Designing a nanobody against a MarR family regulator

The target is a MarR family winged helix-turn-helix transcriptional regulator from Hyphomicrobiales.

Target sequence: MKLTEPQARVLSYLARRKEDDGPPSGPEISKALGHPSYWAAGKLSSLERRGLVERLGTSFFGGNCYRITPAGRNALDKENAP

Starting nanobody, numbered sequentially rather than by an antibody scheme: QVQLVETGGGLVQAGGSLRLSCAASGSVSSITAVGWFRQAPGKEREFVATIRWRTGFTYYADSVKGRFTISRDNGKNMVYLQMHSLKPEDTAIYYCAAMRSNYGAPPKYYQYWGQGTQVTVSS

Modelled complex:
């Protein structure tokens, strides 16, 4: 299953997010990747429909929070394989 | 395991400024975010602002955007709420609260709370 370049960036950010920081919201992901707050929302929805991220509900951080799934990690590893 | 102590409350004229401080102590390594909440007499507690402990991402309630600024000094385990252009409607007890890392559940609530500090804005 192929990832678009923006989807891969979102997934990679989630994979490297430290446990102590907690699961980030869509606006947090967008800002961390240098984009307006709305930028990540569509990418996250697509990744969620594919089971590559899990939506953890609304938060005090401007929207839903997300976490990478084992399937998401596997998809990212396949993207990086020779 | 986390203690939070608010300071800086007081009486101020409308249009004035105050800075609230929140000192965190104890098992602070588990904190993922610190926020400010407020409760006016007869009203439900409401969210004011939050900051991620390590990343510094901030988010504000609409009622305070542009007037309040949350900031942190993680070297001193301190979080601040700088309040400008204060209104009588900002009168409330202000609480500092901390959210710990939660690997298995949604980040729905703040688990640790301070005692609160009174802010009174006279017209």
């Amino acid at each position: 299953m192929k990832l678009t370049e923006p989807q891969a960036r979102v997934l990679s950010y989630l994979a490297r997010r430290k446990e102590d920081d907690g699961p980030p919201s869509g606006p947090e992901i967008s800002k961390a990747l240098g984009h307006p707050s709305y930028w990540a929302a569509g990418k996250l929805s697509s990744l969620e429909r594919r089971g590559l991220v899990e939506r953890l509900g609304t938060s005090f951080f401007g929207g839903n929070c997300y976490r990478i799934t084992p399937a998401g990690r596997n998809a990212l590893d396949k993207e990086n394989a020779p | 395991q986390v203690q939070l102590v608010e300071t800086g409350g007081g009486l101020v004229q409308a249009g004035g400024s105050l800075r609230l401080s929140c000192a965190a102590s104890g098992s602070v390594s588990s904190i993922t975010a610190v926020g400010w909440f407020r409760q006016a007499p007869g009203k439900e507690r409401e969210f004011v602002a939050t900051i991620r402990w390590r990343t510094g991402f901030t988010y504000y309630a609409d009622s305070v955007k542009g007037r309040f600024t949350i900031s942190r000094d993680n070297g001193k385990n301190m979080v601040y709420l700088q309040m400008h252009s204060l209104k009588p409607e900002d009168t409330a007890i202000y609480y500092c609260a901390a959210m710990r890392s939660n690997y298995g559940a949604p980040p729905k609530y703040y688990q640790y709370w301070g005692q609160g500090t009174q802010v009174t804005v006279s017209s």

All structures and binding effects here are computed predictions that only experiments could confirm.

Is M99Q, in the binder's CDR3 loop, likely to harm binding? Yes, it is likely very harmful. Methionine rests against target F61, and with glutamine the complex has no reliable modelled arrangement. A polar amide probably suits this aromatic surface poorly.

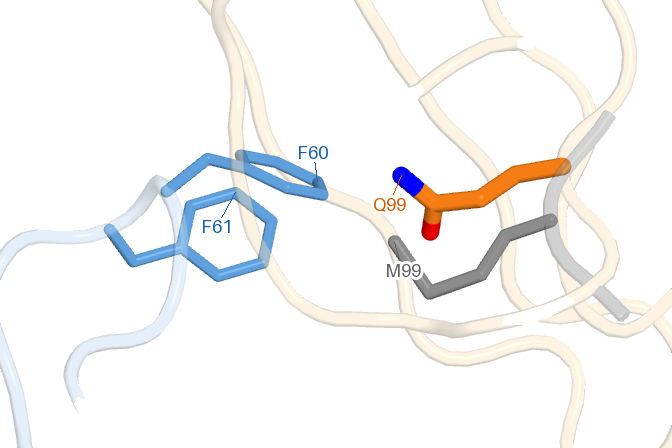
M99Q beside target F60 and F61, with the old side chain gray, the new one orange and target residues blue. These views use one predicted model apiece and draw its polar contacts as dashes; a bond that most other predictions lack is treated as absent in the text.

Do G56D in CDR2 and S101Y and Y109F in CDR3 together hurt or help? They are predicted to hurt. Binder S101 only grazes target E19 and D20, whereas tyrosine lies against target G22 and P23. Binder positions 56 and 109 make no lasting contact before or after, while binder A33 and M99 lose touch with target F61. No single change can be blamed, and the starting design stays.

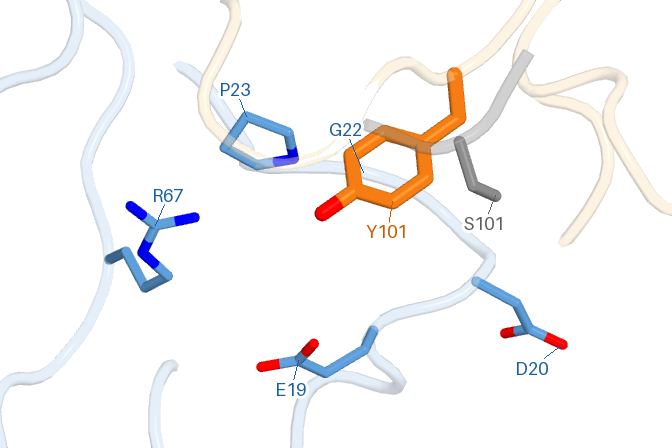
S101Y with target E19, D20, G22, P23 and R67.

What is the expected outcome of S101Y, Y109F and Q111Y, all in CDR3, relative to the starting design? Binding is likely much improved. The nanobody shifts, and its Y101 meets target P23 and L56. Two previously idle binder positions join in: F109 settles against target P23, L56, G57, T58 and C65, while Y111 hydrogen-bonds to target T58 and touches F60. The rings plausibly bury a broad patch together. This variant differs from the previous one in both adding Q111Y and omitting G56D, so no change earns sole credit. All three are carried forward.

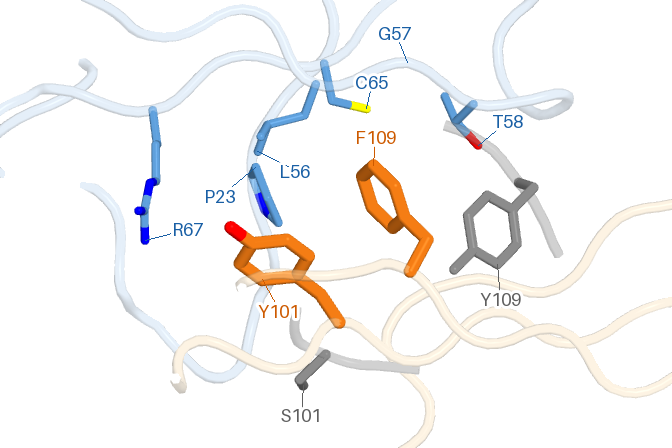
Y109F and S101Y, with the old binder laid onto the new pose, near target P23, L56, G57, T58 and C65.

What happens to binding when the nanobody also carries Y59M in CDR2? It probably deteriorates sharply. Methionine reaches the same target residues as tyrosine, P27 and F61, but binder F57 loses target P27 and other packing slips around target S59 and F60. A rigid ring may brace this region better than a flexible chain.

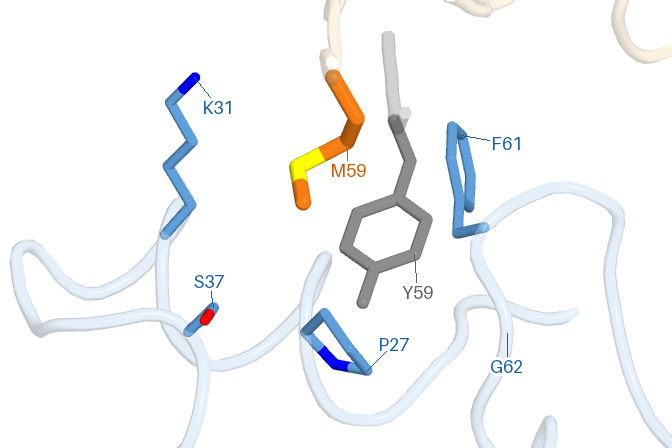
Y59M with target P27, K31, F61 and G62.

Does the CDR3 variant Y103P bind less well than the best design so far? No, it is predicted to bind about as well. Proline keeps tyrosine's contact with target E19 but loses the hydrogen bond to its backbone, while the binder backbone at 103 and 104 gains bonds to target R67. The trade seems even, and the change is not kept.

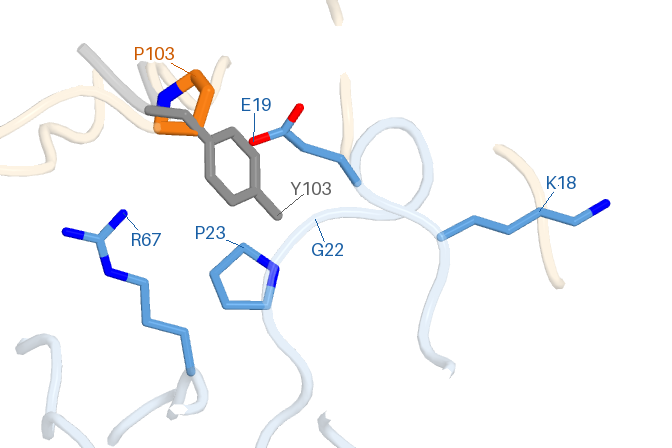
Y103P with target K18, E19 and R67.

What does R54S in CDR2 do to the strength of the complex? It is expected to weaken it. Arginine lies against target D20, whereas serine hydrogen-bonds to target D21. That bond probably cannot replace a long, positive side chain beside two acidic residues.

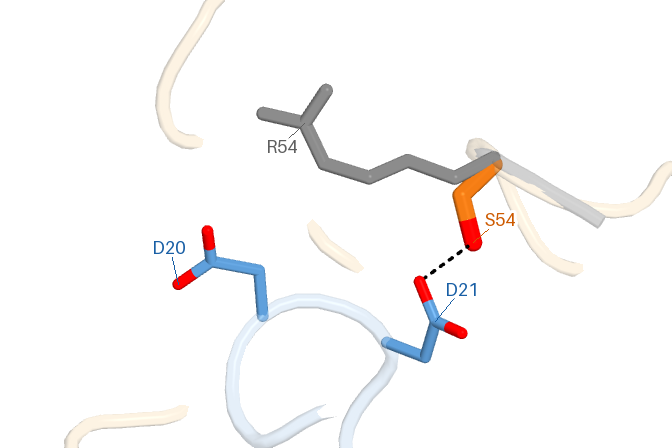
R54S with target D20 and D21.

Is Y101H in CDR3 likely to be harmful? Yes, the predicted loss is large. Tyrosine spans target P23 and L56, but histidine touches target G22 and P23 and no longer reaches L56. The smaller, more polar ring seems a poor bridge between these nonpolar side chains.

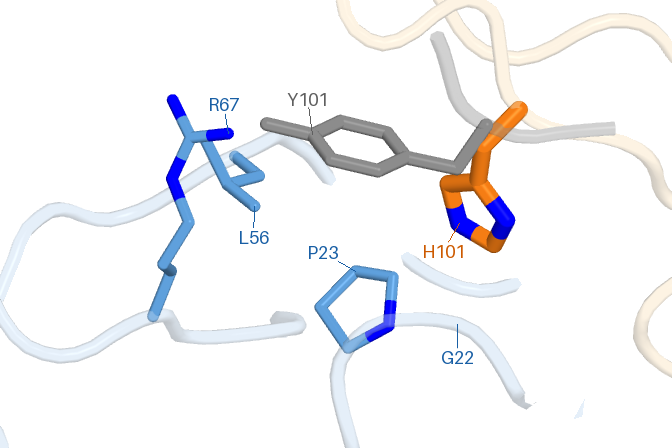
Y101H with target G22, P23, L56 and R67.

Does Y111S in CDR3 hurt or help? It hurts predicted binding badly. Tyrosine hydrogen-bonds to target T58 and leans on target F60, while serine holds on to nothing. Its hydroxyl apparently sits on too short a side chain, with no ring to cover the phenylalanine.

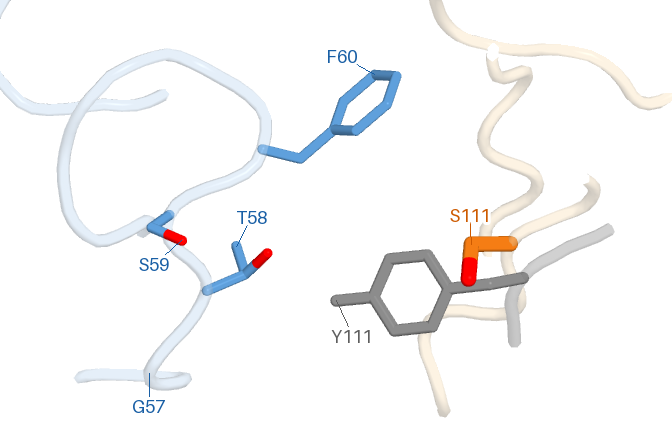
Y111S with target G57, T58, S59 and F60.

How is A33E in CDR1 expected to compare with the best design so far? Binding is likely improved. Alanine simply touches target F60 and F61. Glutamate lies along target S59 and F60, hydrogen-bonding to S59 and to the F60 backbone. It appears to satisfy polar groups within an otherwise greasy stretch, and the change is carried forward.

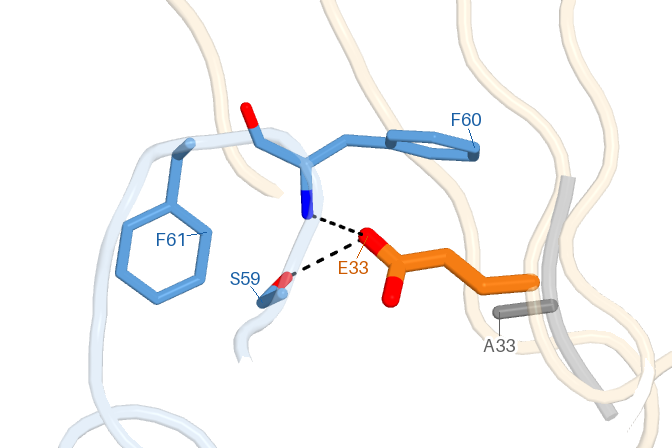
A33E with target S59, F60 and F61.

What happens when the binder carries F57I in CDR2? Binding probably deteriorates greatly. Phenylalanine covers P27, E28 and K31 on a target helix, whereas isoleucine finds no stable contact, and binder E33 also loses its bond to target S59. Hydrophobicity alone seems insufficient without the ring's reach and flat face.

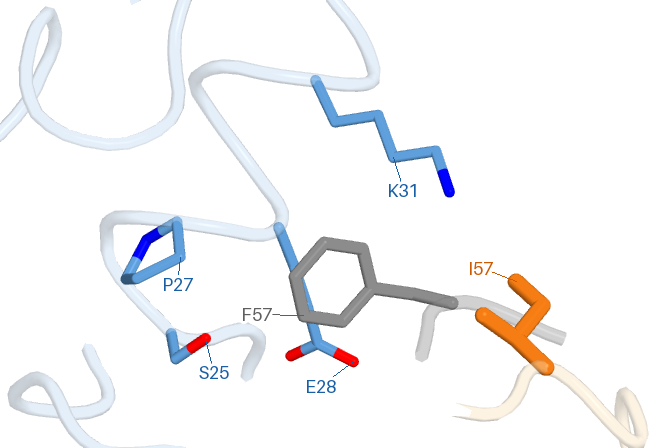
F57I with target S25, P27, E28 and K31.

With binder E33 now in place, does the Y103P variant bind less well than the best design so far? No, it is predicted to bind better, and the change is kept. Proline again touches target E19 without tyrosine's hydrogen bond. This time binder R54 trades its contact with target D20 for a salt bridge to D21, and binder Y101 adds target G22. The benefit may be indirect, which shows how a neutral change can become useful in a new background.

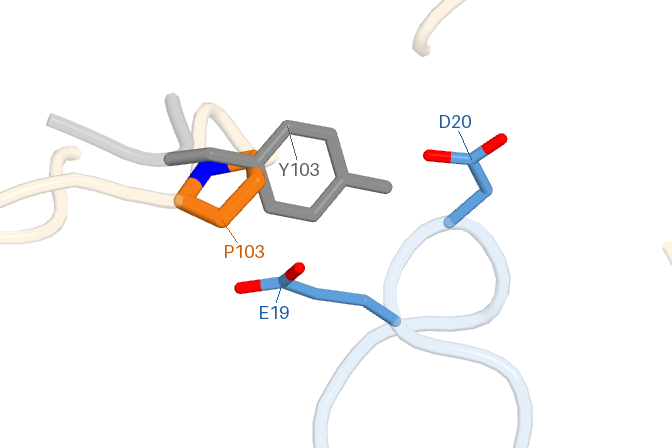
Y103P with target E19 and D20.

What does Y111H in CDR3 do to the strength of the complex? Nothing notable is predicted. By now the tyrosine's only steady contact is with target F60, and histidine preserves it, although binder R54 loses its salt bridge to target D21. Set beside the serine result, this suggests that a ring is what matters here. Tyrosine stays.

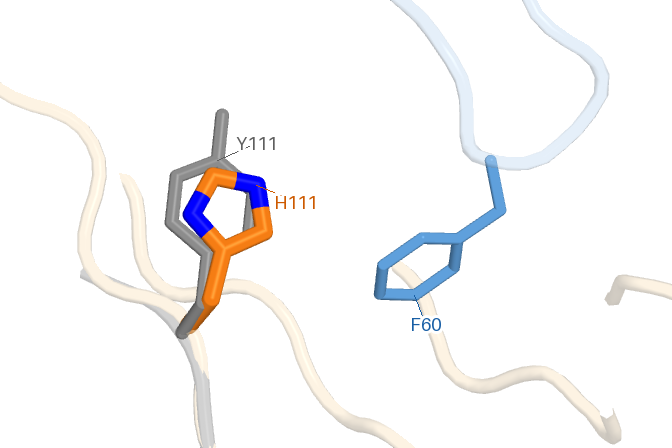
Y111H with target F60.

Are E33L and G35A in CDR1, together with T50S in CDR2, likely to harm binding? Yes, they are likely very harmful. Leucine touches target F60 and F61 but cannot form glutamate's hydrogen bonds. Binder positions 35 and 50, previously only brushing this stretch, now meet target F60 and F61 respectively, while binder F47 loses F60. The missing polar bonds are a plausible cause, though the three effects cannot be separated.

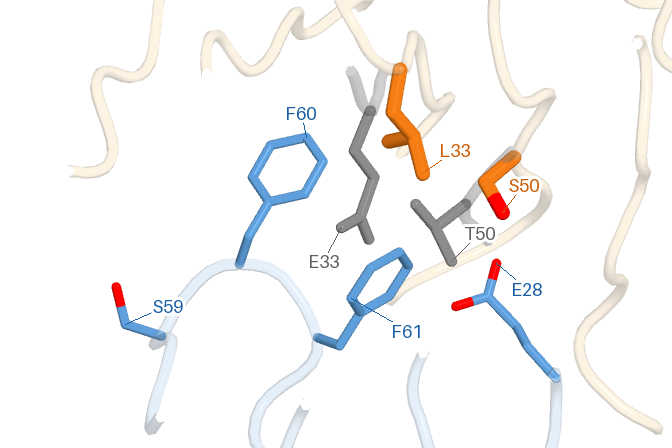
E33L and T50S with target E28, S59, F60 and F61.

Does E33D in CDR1 hurt or help? It is predicted to hurt severely. Aspartate keeps the charge and still touches target F60, but the hydrogen bonds to target S59 and the F60 backbone disappear. Being one carbon shorter probably leaves its carboxylate out of reach.

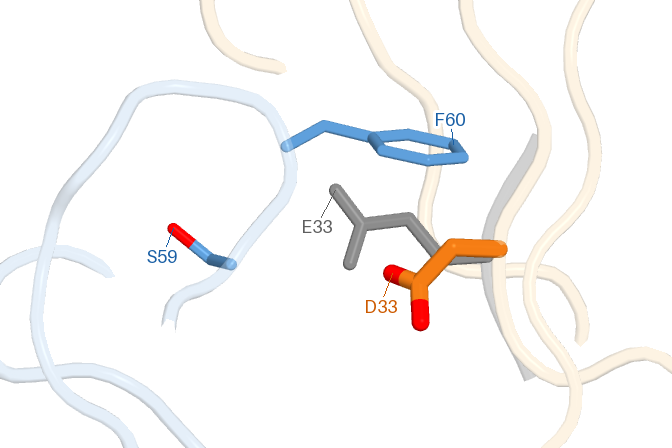
E33D with target S59 and F60.

What outcome is expected from E33A and V34M in CDR1 with P107N in CDR3? Binding is likely much impaired relative to the best design so far. Alanine returns to target F60 and F61 without glutamate's hydrogen bonds, binder position 34 only skims F60 either way, and asparagine gives up proline's contact with target L56. Undoing A33E probably contributes, but the other changes may share the cost.

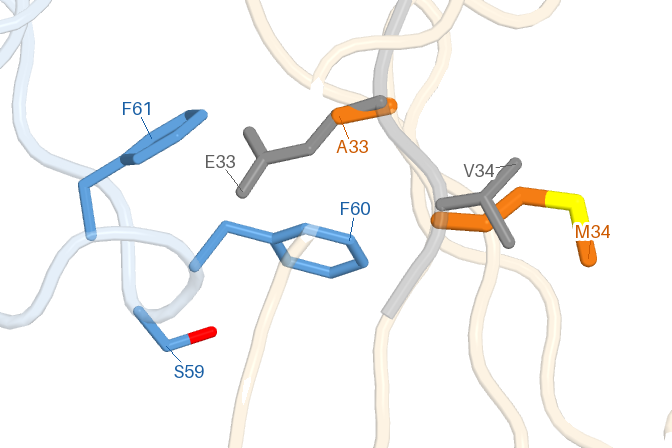
E33A and V34M with target S59, F60 and F61.

What happens to binding with Y59R in CDR2? It probably falls steeply. Arginine keeps tyrosine's contact with target F61 and adds hydrogen bonds to the backbone of target F60 and F61. However, it leaves target P27, and binder framework residue F47 loses both phenylalanines. As with methionine, replacing the ring seems to unsettle the surrounding packing.

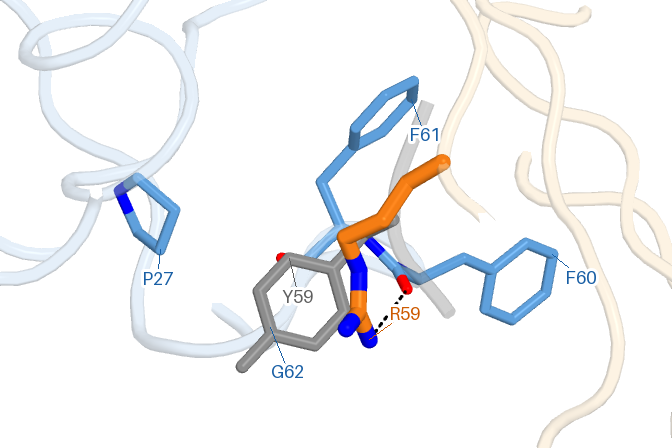
Y59R with target P27, F60, F61 and G62.

The best design overall carries A33E, S101Y, Y103P, Y109F and Q111Y. It is predicted to bind far better than the starting nanobody, with a confidently modelled interface.

Final sequence: QVQLVETGGGLVQAGGSLRLSCAASGSVSSITEVGWFRQAPGKEREFVATIRWRTGFTYYADSVKGRFTISRDNGKNMVYLQMHSLKPEDTAIYYCAAMRYNPGAPPKFYYYWGQGTQVTVSS

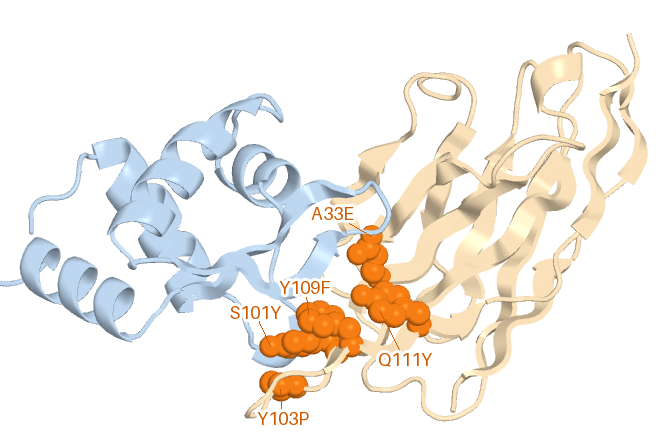
The whole final complex, with the target pale blue, the binder pale orange and side chains that differ from the start as orange spheres.

The predictions favor a binder that surrounds target F60 and F61 with nonpolar and aromatic side chains, here F37, F47, Y59, A97, M99 and a ring at 111, either tyrosine or histidine. Beside these, glutamate at binder position 33 has the length to bond with target S59 and the F60 backbone. Binder Y101, P107 and F109 cover the patch around target P23 and L56, while binder F57 lies across the helix bearing target P27, E28 and K31. The target's acidic residues suit arginine, with binder R52 pairing with E28 and R54 with D21, and proline at binder position 103 is favored beside target E19 once E33 is present.

The predictions argue against replacing the rings at binder positions 57, 59 and 111 with nonaromatic side chains, shrinking binder E33, R54 or Y101, and putting a polar amide at binder position 99. They also caution against trusting a new hydrogen bond that comes at the expense of established packing.